# A minibinder for PaaZ: side chains at the interface

The target was the bifunctional protein PaaZ from Bacillota, in a sequence that may represent a single domain. Its binding site combined an exposed β-strand with neighboring helices and loops.

Target sequence: MKRTEPLMTYEDVDTGDEFLSPSRTVGESDVFQFAGITGDFNELHTSEAFAESTPYGTRIVHGMLTLAIANGLYVRIGIFKNSVFLGIDRWRFLKPVKIGDTICLRLLIEDKRETKDGKRGIIGMKYEVLNQKDEIVADGVLRRMVDKRGTQE

Starting binder, 86 residues: GLEELIDELHEEFEEEVAENPGENVELDVTLYFPMGPESWLAFVFLTRMADLFDPYGARLRLMDVEDEETGRQYLKVEWFAATKKN

Structure prediction before any mutation:
């Protein structure tokens, strides 16, 4: 399938470039599906009555689910046709995300370099996960390998 | 197994915190999970650690690594937590 405009390649981004994802509300169904996949049914995530007695006052989203949703938001930005996840250079859990919160991803190109053979690029992508109050609830750097011009398709 | 390790890490950390009020107590753990059926254990580890260490400053790293001699692939997981936020 061809597009009317090409997706970006390694050469099309520069350090300091910034991208913003669509927003996404985190719902109860997201939390229960993630609990089912991971086995983490901690009452902090799954019992409103239990969570009401905590400092949070309500159920909170698994920290790892916030990271997983952020990766989904990266895909929705649609910068690169193909990218290969290499790892997480760092990730911090800064504020709880509550059921009903709306989040988006602000993504910055933190660094870039070519592979040793020069055929692909490696990009450090700074994630900042923002809630509806423009607070950063999590941040980190994810590292990906991306195509260079002429290696797509 | 992995659940016992997680509980032990948390229990020992909490005991150290209680014994050293007002001091910075740190935890720095590195685990390797073979790529394959055991890969999901890395997510179990991270999910449980994030829950247990929520009151503290916590961060993680996750990397694909290869053993140069065997060619085997692993998920390298690093977890850091501290009572004193940076």
């Amino acid at each position: 399938m061809k597009r009317t405009e090409p997706l970006m390649t390694y050469e099309d981004v520069d350090t300091g470039d910034e991208f913003l994802s669509p927003s996404r509300t985190v719902g109860e169904s997201d939390v229960f599906q993630f609990a089912g996949i991971t086995g983490d049914f901690n009452e902090l995530h799954t019992s409103e009555a239990f969570a009401e007695s905590t400092p949070y006052g309500t159920r909170i989203v698994h920290g790892m689910l916030t990271l997983a949703i952020a990766n989904g938001l990266y895909v929705r930005i649609g910068i690169f046709k193909n990218s290969v996840f290499l790892g997480i250079d760092r990730w911090r859990f800064l504020k709880p995300v509550k059921i009903g919160d709306t989040i988006c991803l602000r993504l910055l190109i933190e660094d870039k370099r070519e592979t040793k053979d020069g055929k692909r690029g490696i990009i450090g992508m700074k994630y900042e996960v923002l809630n509806q109050k423009d607070e950063i609830v999590a941040d980190g750097v994810l590292r990906r390998m991306v195509d260079k011009r002429g290696t797509q398709e | 197994g992995l659940e016992e390790l997680i509980d032990e890490l948390h229990e020992e950390f909490e005991e150290e915190v209680a014994e050293n009020p007002g001091e910075n107590v740190e935890l720095d753990v590195t685990l390797y999970f073979p790529m394959g059926p055991e890969s999901w254990l890395a997510f179990v580890f991270l999910t449980r650690m994030a829950d247990l260490f929520d009151p503290y400053g916590a961060r993680l790293r996750l990397m694909d690594v290869e053993d140069e001699e065997t060619g085997r692939q692993y998920l390298k997981v690093e977890w850091f937590a501290a009572t004193k936020k940076n």

The binder's second strand paired with the target strand running from L86 to F93, while its second helix lay against target D40, H45, M64 and F93. All structures and binding effects described here were computed, and none was measured in a laboratory. Each step mutated the parent, meaning the best binder up to that point, and mutations were carried forward only where stated.

## Step 1: L62N

Binder L62, on the second strand, rested against target F85 and I88 and shared a backbone hydrogen bond with I88. L62N was predicted to leave the binder less able to bind. No reliable pose emerged, but a polar amide probably suited these hydrophobic neighbors poorly.

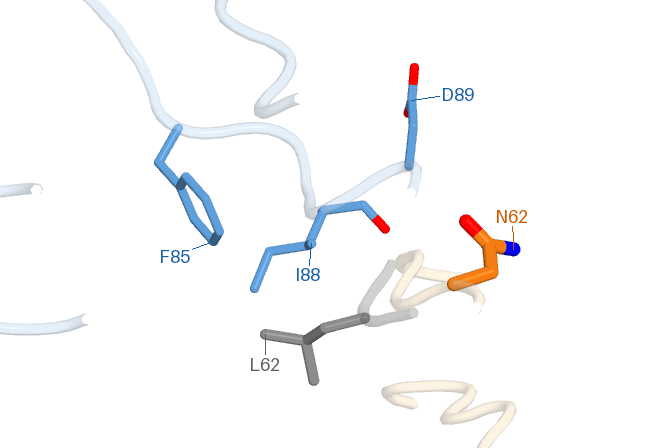
L62N overlaid on the parent's pose, with the old side chain in gray, the new one in orange, and target F85, I88 and D89 in blue. In every panel, a dashed line is a polar contact in that particular model; only those that persist from model to model count as bonds in the text.

## Step 2: L60D+L62S

This step replaced both binder L62 and L60, which touched target I88, W91 and F93. The variant was expected to bind less avidly than the parent. Its placement was uncertain. Polar groups probably lost the packing that the leucines supplied, though the two effects could not be separated.

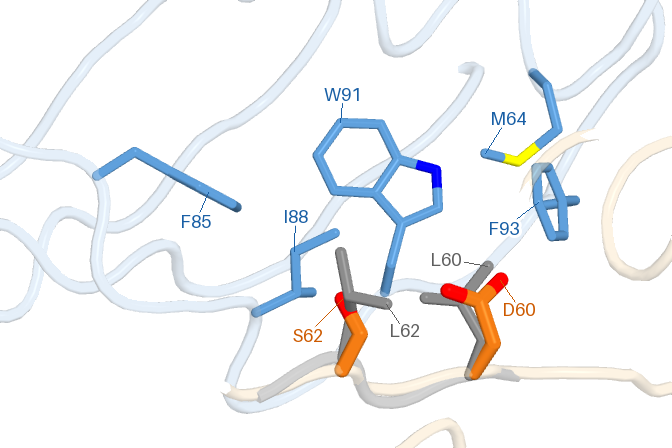
L60D+L62S overlaid on the parent's pose beside target M64, F85, I88, W91 and F93.

## Step 3: R61N

Binder R61, between those leucines, lay against target D89 and hydrogen-bonded to its backbone. The binder with R61N was predicted to bind less avidly than the parent. It could not be placed with confidence; asparagine may have been too short to reach the same backbone.

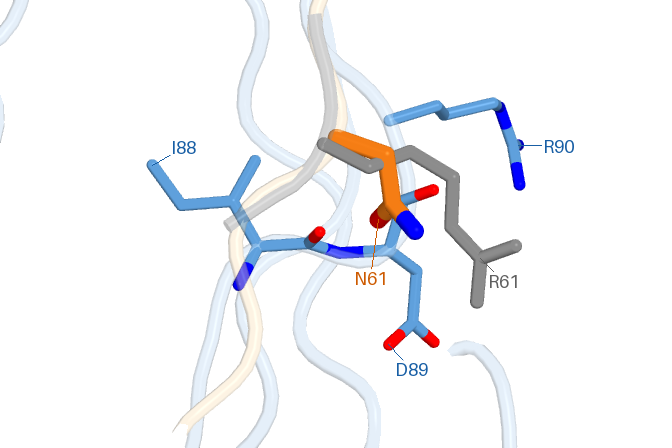
R61N overlaid on the parent's pose beside target I88, D89 and R90.

## Step 4: L60F

Binder L60 sat among target I88, W91 and F93, its backbone hydrogen-bonded to W91. The model suggested that L60F enhanced recognition, and the mutation was kept. Phenylalanine preserved those contacts and also reached target M64 and L67, apparently filling a hydrophobic pocket more completely. Elsewhere, binder R48 gained a hydrogen bond to the backbone of target G39.

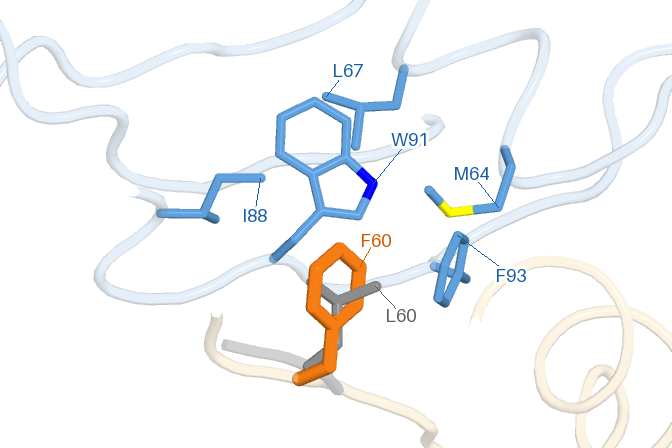
L60F among target M64, L67, I88, W91 and F93.

## Step 5: L62W

In the new parent, binder L62 met target I88 through both packing and a backbone hydrogen bond. Modelled binding after L62W moved sharply downward. No dependable pose was found, but the indole was probably too bulky to fit beside the paired strands. Taken with L62N, this suggested that both size and hydrophobicity mattered here.

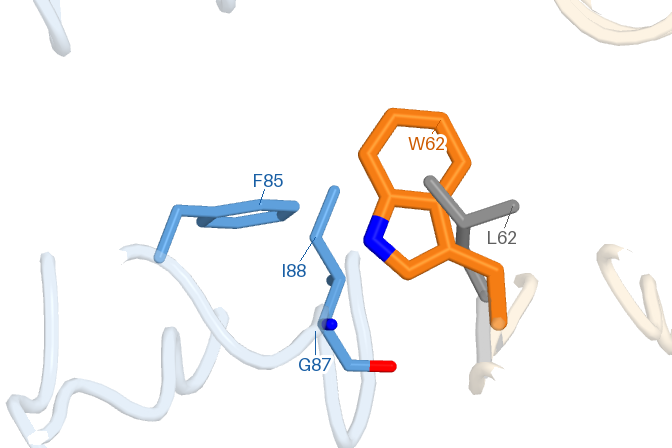
L62W overlaid on the parent's pose beside target F85, G87 and I88.

## Step 6: R59E

Binder R59, on the pairing strand, lay against another arginine, target R92. R59E was predicted to leave the binder better able to bind, and was carried forward. Glutamate still touched R92, so the likely benefit was electrostatic: a negative charge had replaced a positive one beside a basic residue.

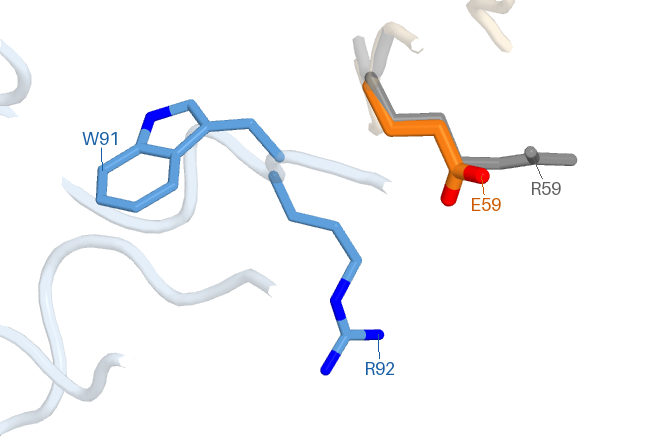
R59E beside target W91 and R92.

## Step 7: D51L

Binder D51, on the second helix, touched and hydrogen-bonded to target H45 while lying near the like charge of target D40. The D51L variant was expected to bind far less avidly than the parent. Its pose was unresolved. Leucine's side chain could not form the hydrogen bond, whose loss presumably outweighed any relief from repulsion.

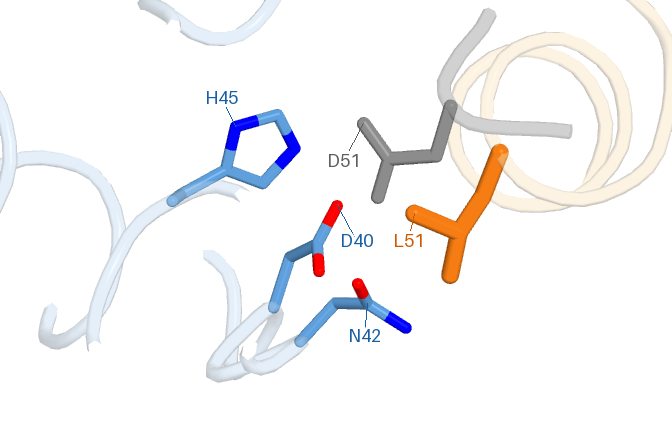
D51L beside target D40, N42 and H45.

## Step 8: D54M

Binder D54, in a loop, hydrogen-bonded to target Y56. The binder with D54M was predicted to bind more avidly, and became the parent. Methionine only grazed target Y56, I60, G63 and F93, contacts too light to explain the gain fully. An uncharged side chain may have shed water more easily beside this largely nonpolar patch.

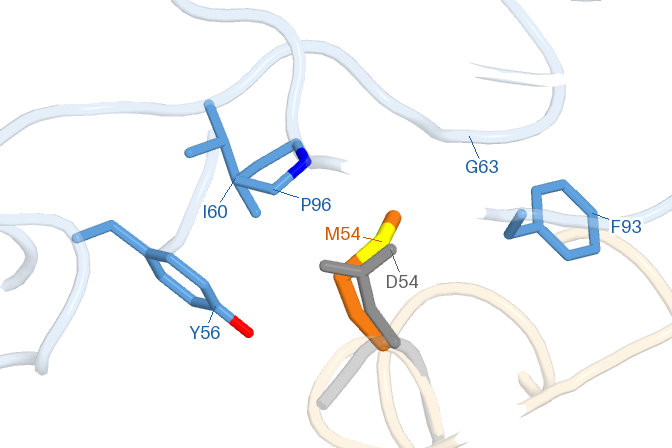
D54M beside target Y56, I60, G63, F93 and P96.

## Step 9: E59D

Binder E59 now rested against target R90 and R92. The model suggested that E59D had little effect on recognition, so glutamate stayed. Aspartate touched both arginines and formed a salt bridge with R90. Among other shifts, binder R61 traded its hydrogen bond to the backbone of target D89 for a salt bridge. Charge seemed to matter more than length at position 59.

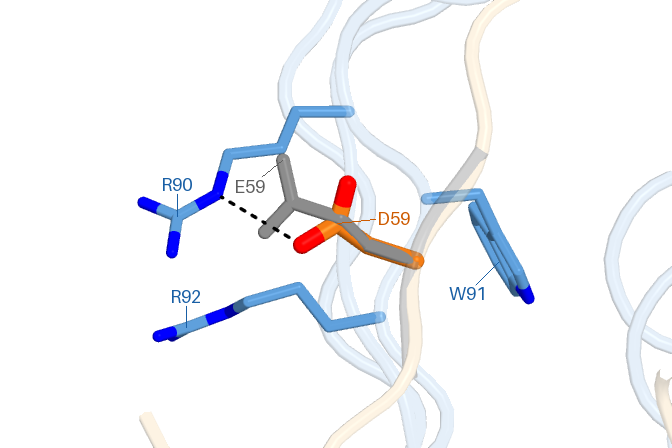
E59D beside target R90, W91 and R92.

## Step 10: A50Q+A58V

Both binder alanines met target F93, A50 by packing from the helix and A58 through a backbone hydrogen bond from the strand. Computed binding after A50Q+A58V fell steeply. Both new residues touched F93, and Q50 hydrogen-bonded to the backbone of target G63. However, the backbone bond at position 58 disappeared, binder F60 lost target L67, and binder W79 lost target F93. Added bulk at either position may have wedged the surfaces apart.

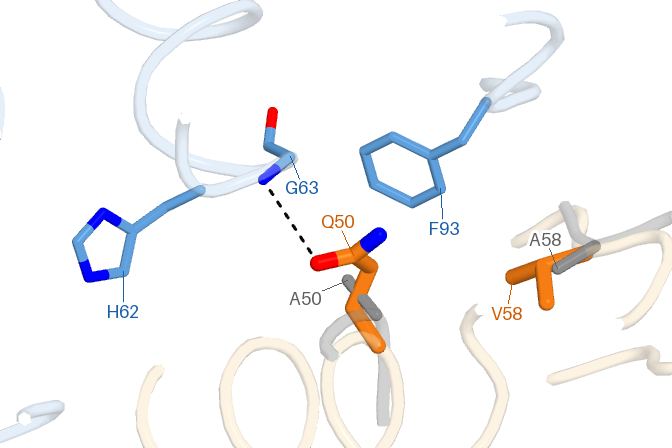
A50Q+A58V beside target H62, G63 and F93.

## Step 11: N86H

N86, the binder's C-terminal residue, just brushed target R92. N86H was predicted to leave the binder about as able to bind as before. Histidine made no lasting contact, consistent with a peripheral position.

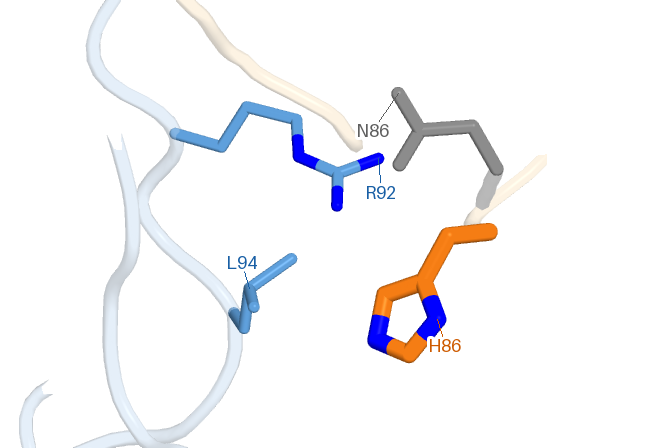
N86H near target R92 and L94.

## Step 12: F60P

Binder F60 occupied the pocket formed by target M64, L67, I88, W91 and F93, and paired with the W91 backbone. The F60P variant was expected to bind far less avidly than the parent. No trustworthy pose resulted. Lacking both the aromatic ring and a backbone amide hydrogen, proline probably undermined pocket filling and strand pairing together.

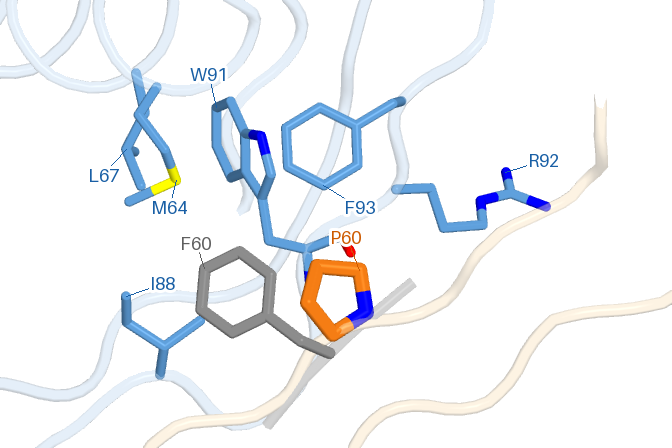
F60P overlaid on the parent's pose among target M64, L67, I88, W91, R92 and F93.

## Step 13: R61Q

Binder R61 still touched target D89 and hydrogen-bonded to its backbone. The binder with R61Q was predicted to bind about as avidly as the parent. Glutamine retained both interactions. Since the shorter asparagine had fared worse, reach appeared more important than positive charge.

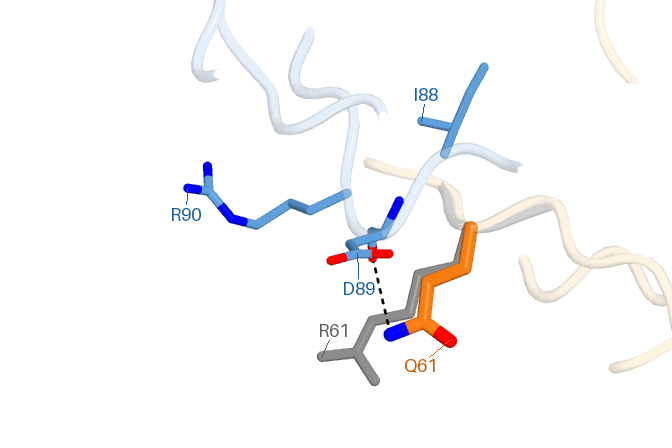
R61Q beside target I88, D89 and R90.

## Step 14: T47D+D64P

Binder T47, on the helix, lay against target D40, while binder D64, on the strand, skimmed target L86. The model suggested that T47D+D64P enhanced recognition, and both were kept. Proline settled against L86, and D47 touched D40 despite their like charges. Better nonpolar packing may have outweighed that repulsion, but neither mutation was examined alone.

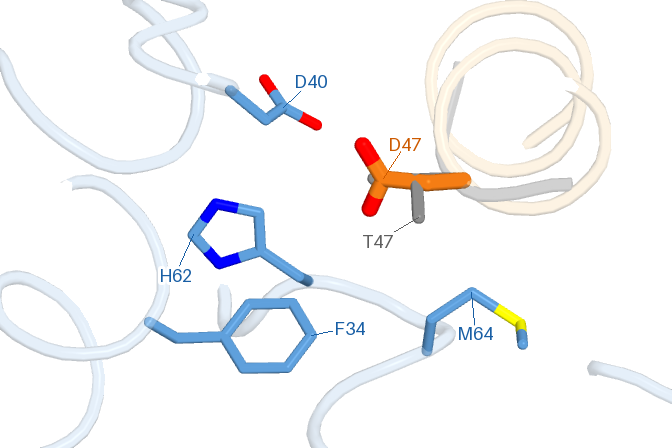
T47D beside target F34, D40, H62 and M64.

## Step 15: H10F

Binder H10, on the first helix, had no persistent contact with the target. Modelled binding after H10F moved neither clearly up nor down. Phenylalanine likewise stayed away from the interface, which probably explained the indifference.

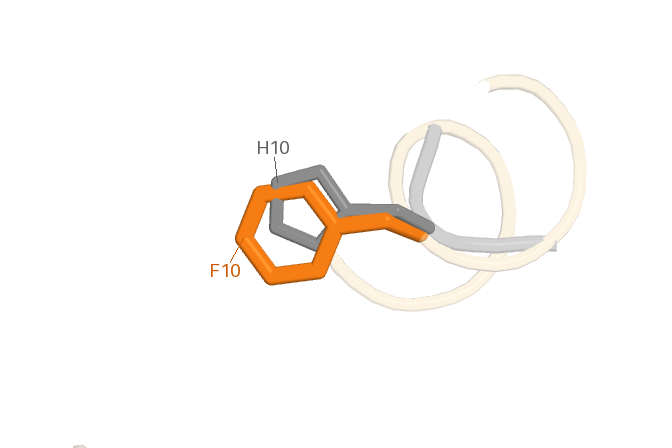
H10F, with no target residue close enough to be drawn.

## Step 16: F43L

Binder F43, on the second helix, rested on target F34, T38 and M64. F43L was predicted to leave binding essentially unchanged. Leucine kept only M64, and packing also lapsed between binder E59 and target R90, and between binder L62 and target I88. The ring's wider reach therefore seemed dispensable.

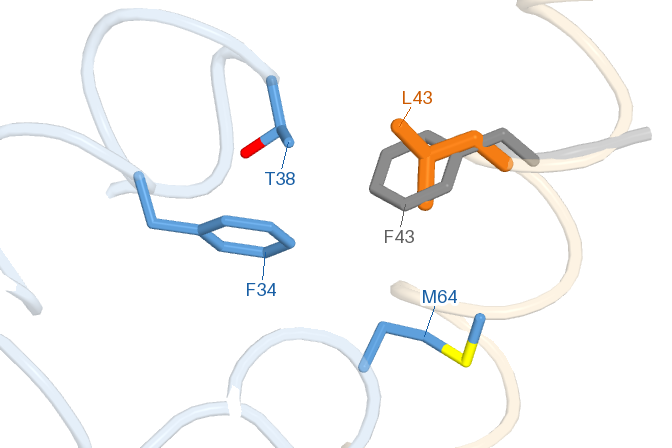
F43L beside target F34, T38 and M64.

## Step 17: M63W

Binder M63, on the pairing strand, lay over target G87. The M63W variant was expected to bind about as well as the parent. Tryptophan spread across target L86, G87, I88 and R143 and hydrogen-bonded to the I88 backbone. Why these added contacts brought no gain was unclear.

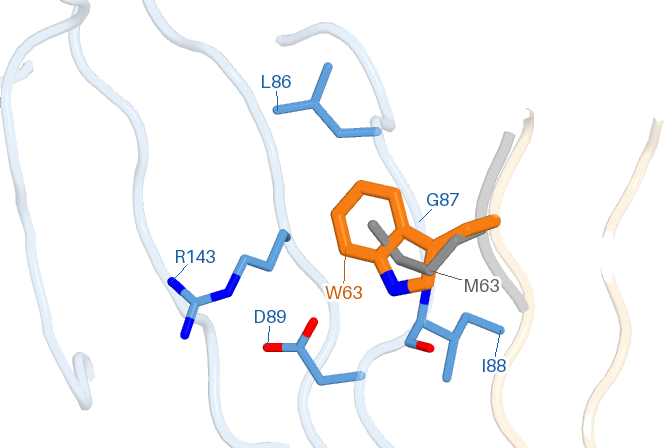
M63W beside target L86, G87, I88, D89 and R143.

## Step 18: D47Y+R48D

Binder D47 and R48, neighbors on the helix, both touched target D40. The binder with D47Y+R48D was predicted to bind much less avidly than the parent. Tyrosine took over target F34, T38 and M64 from binder F43, while D48 put a negative charge near D40 in place of a positive one. The displacement, the charge reversal or both could have been responsible.

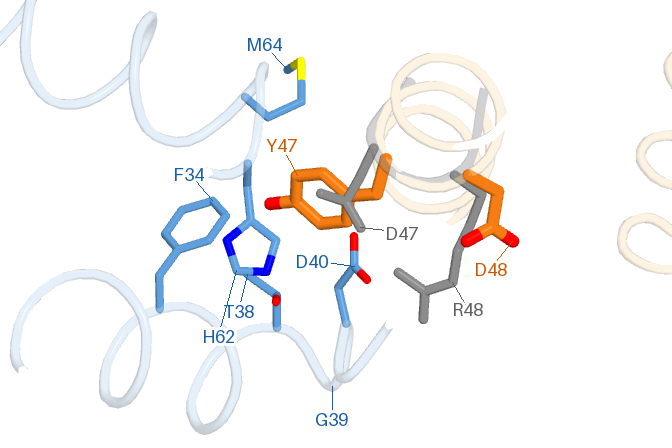
D47Y+R48D beside target F34, T38, G39, D40, H62 and M64.

## Step 19: F43M

In the parent, binder F43 still covered target F34, T38 and M64. The model suggested that F43M scarcely affected recognition, and phenylalanine stayed. Methionine held F34 and M64 but not T38. As with leucine, a hydrophobic side chain reaching M64 appeared sufficient.

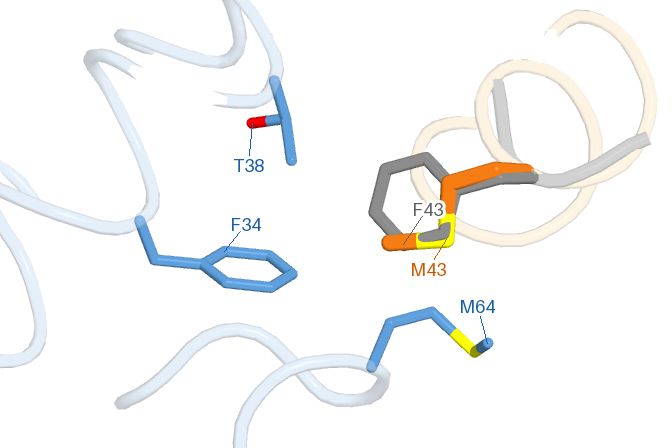
F43M beside target F34, T38 and M64.

## The design with T47D+D54M+R59E+L60F+D64P

The best design overall was the parent established in step 14, which was predicted to bind far better than the starting binder.

Final sequence: GLEELIDELHEEFEEEVAENPGENVELDVTLYFPMGPESWLAFVFLDRMADLFMPYGAEFRLMPVEDEETGRQYLKVEWFAATKKN

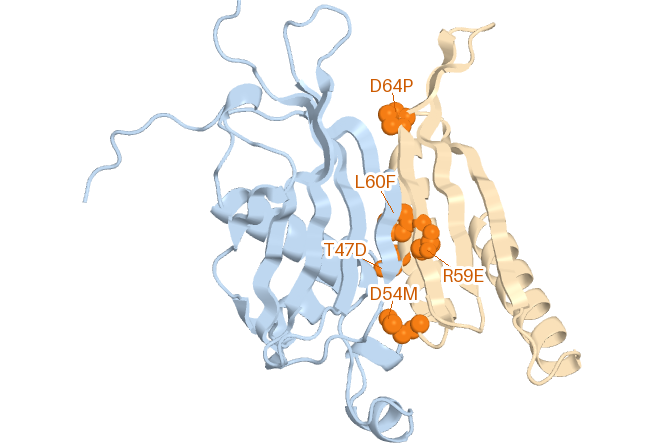
The whole final complex, with the target in pale blue, the binder in pale orange, and side chains that differ from the start as orange spheres.

## What the target asked of a binder

The predictions favored a binder strand whose backbone paired with target F93, W91 and I88 through positions 58, 60 and 62. Along it, they preferred phenylalanine at 60 for the hydrophobic pocket, leucine at 62, an acid at 59 facing target R90 and R92, and a long hydrogen-bond donor at 61. Polar substitutions at the hydrophobic strand positions, proline at 60 and tryptophan at 62 were disfavored.

On the binder's helix and adjoining loop, the predictions favored aspartate at 51 for target H45 and methionine at 54 near target Y56 and I60, and accepted several hydrophobic residues at 43. Binder D47 and P64 were supported only as a pair, while the changes at 10, 63 and 86 made little difference. The predictions argued against leucine at 51, against enlarging both alanines at 50 and 58, and against combining a bulky residue at 47 with an acid at 48 beside target D40.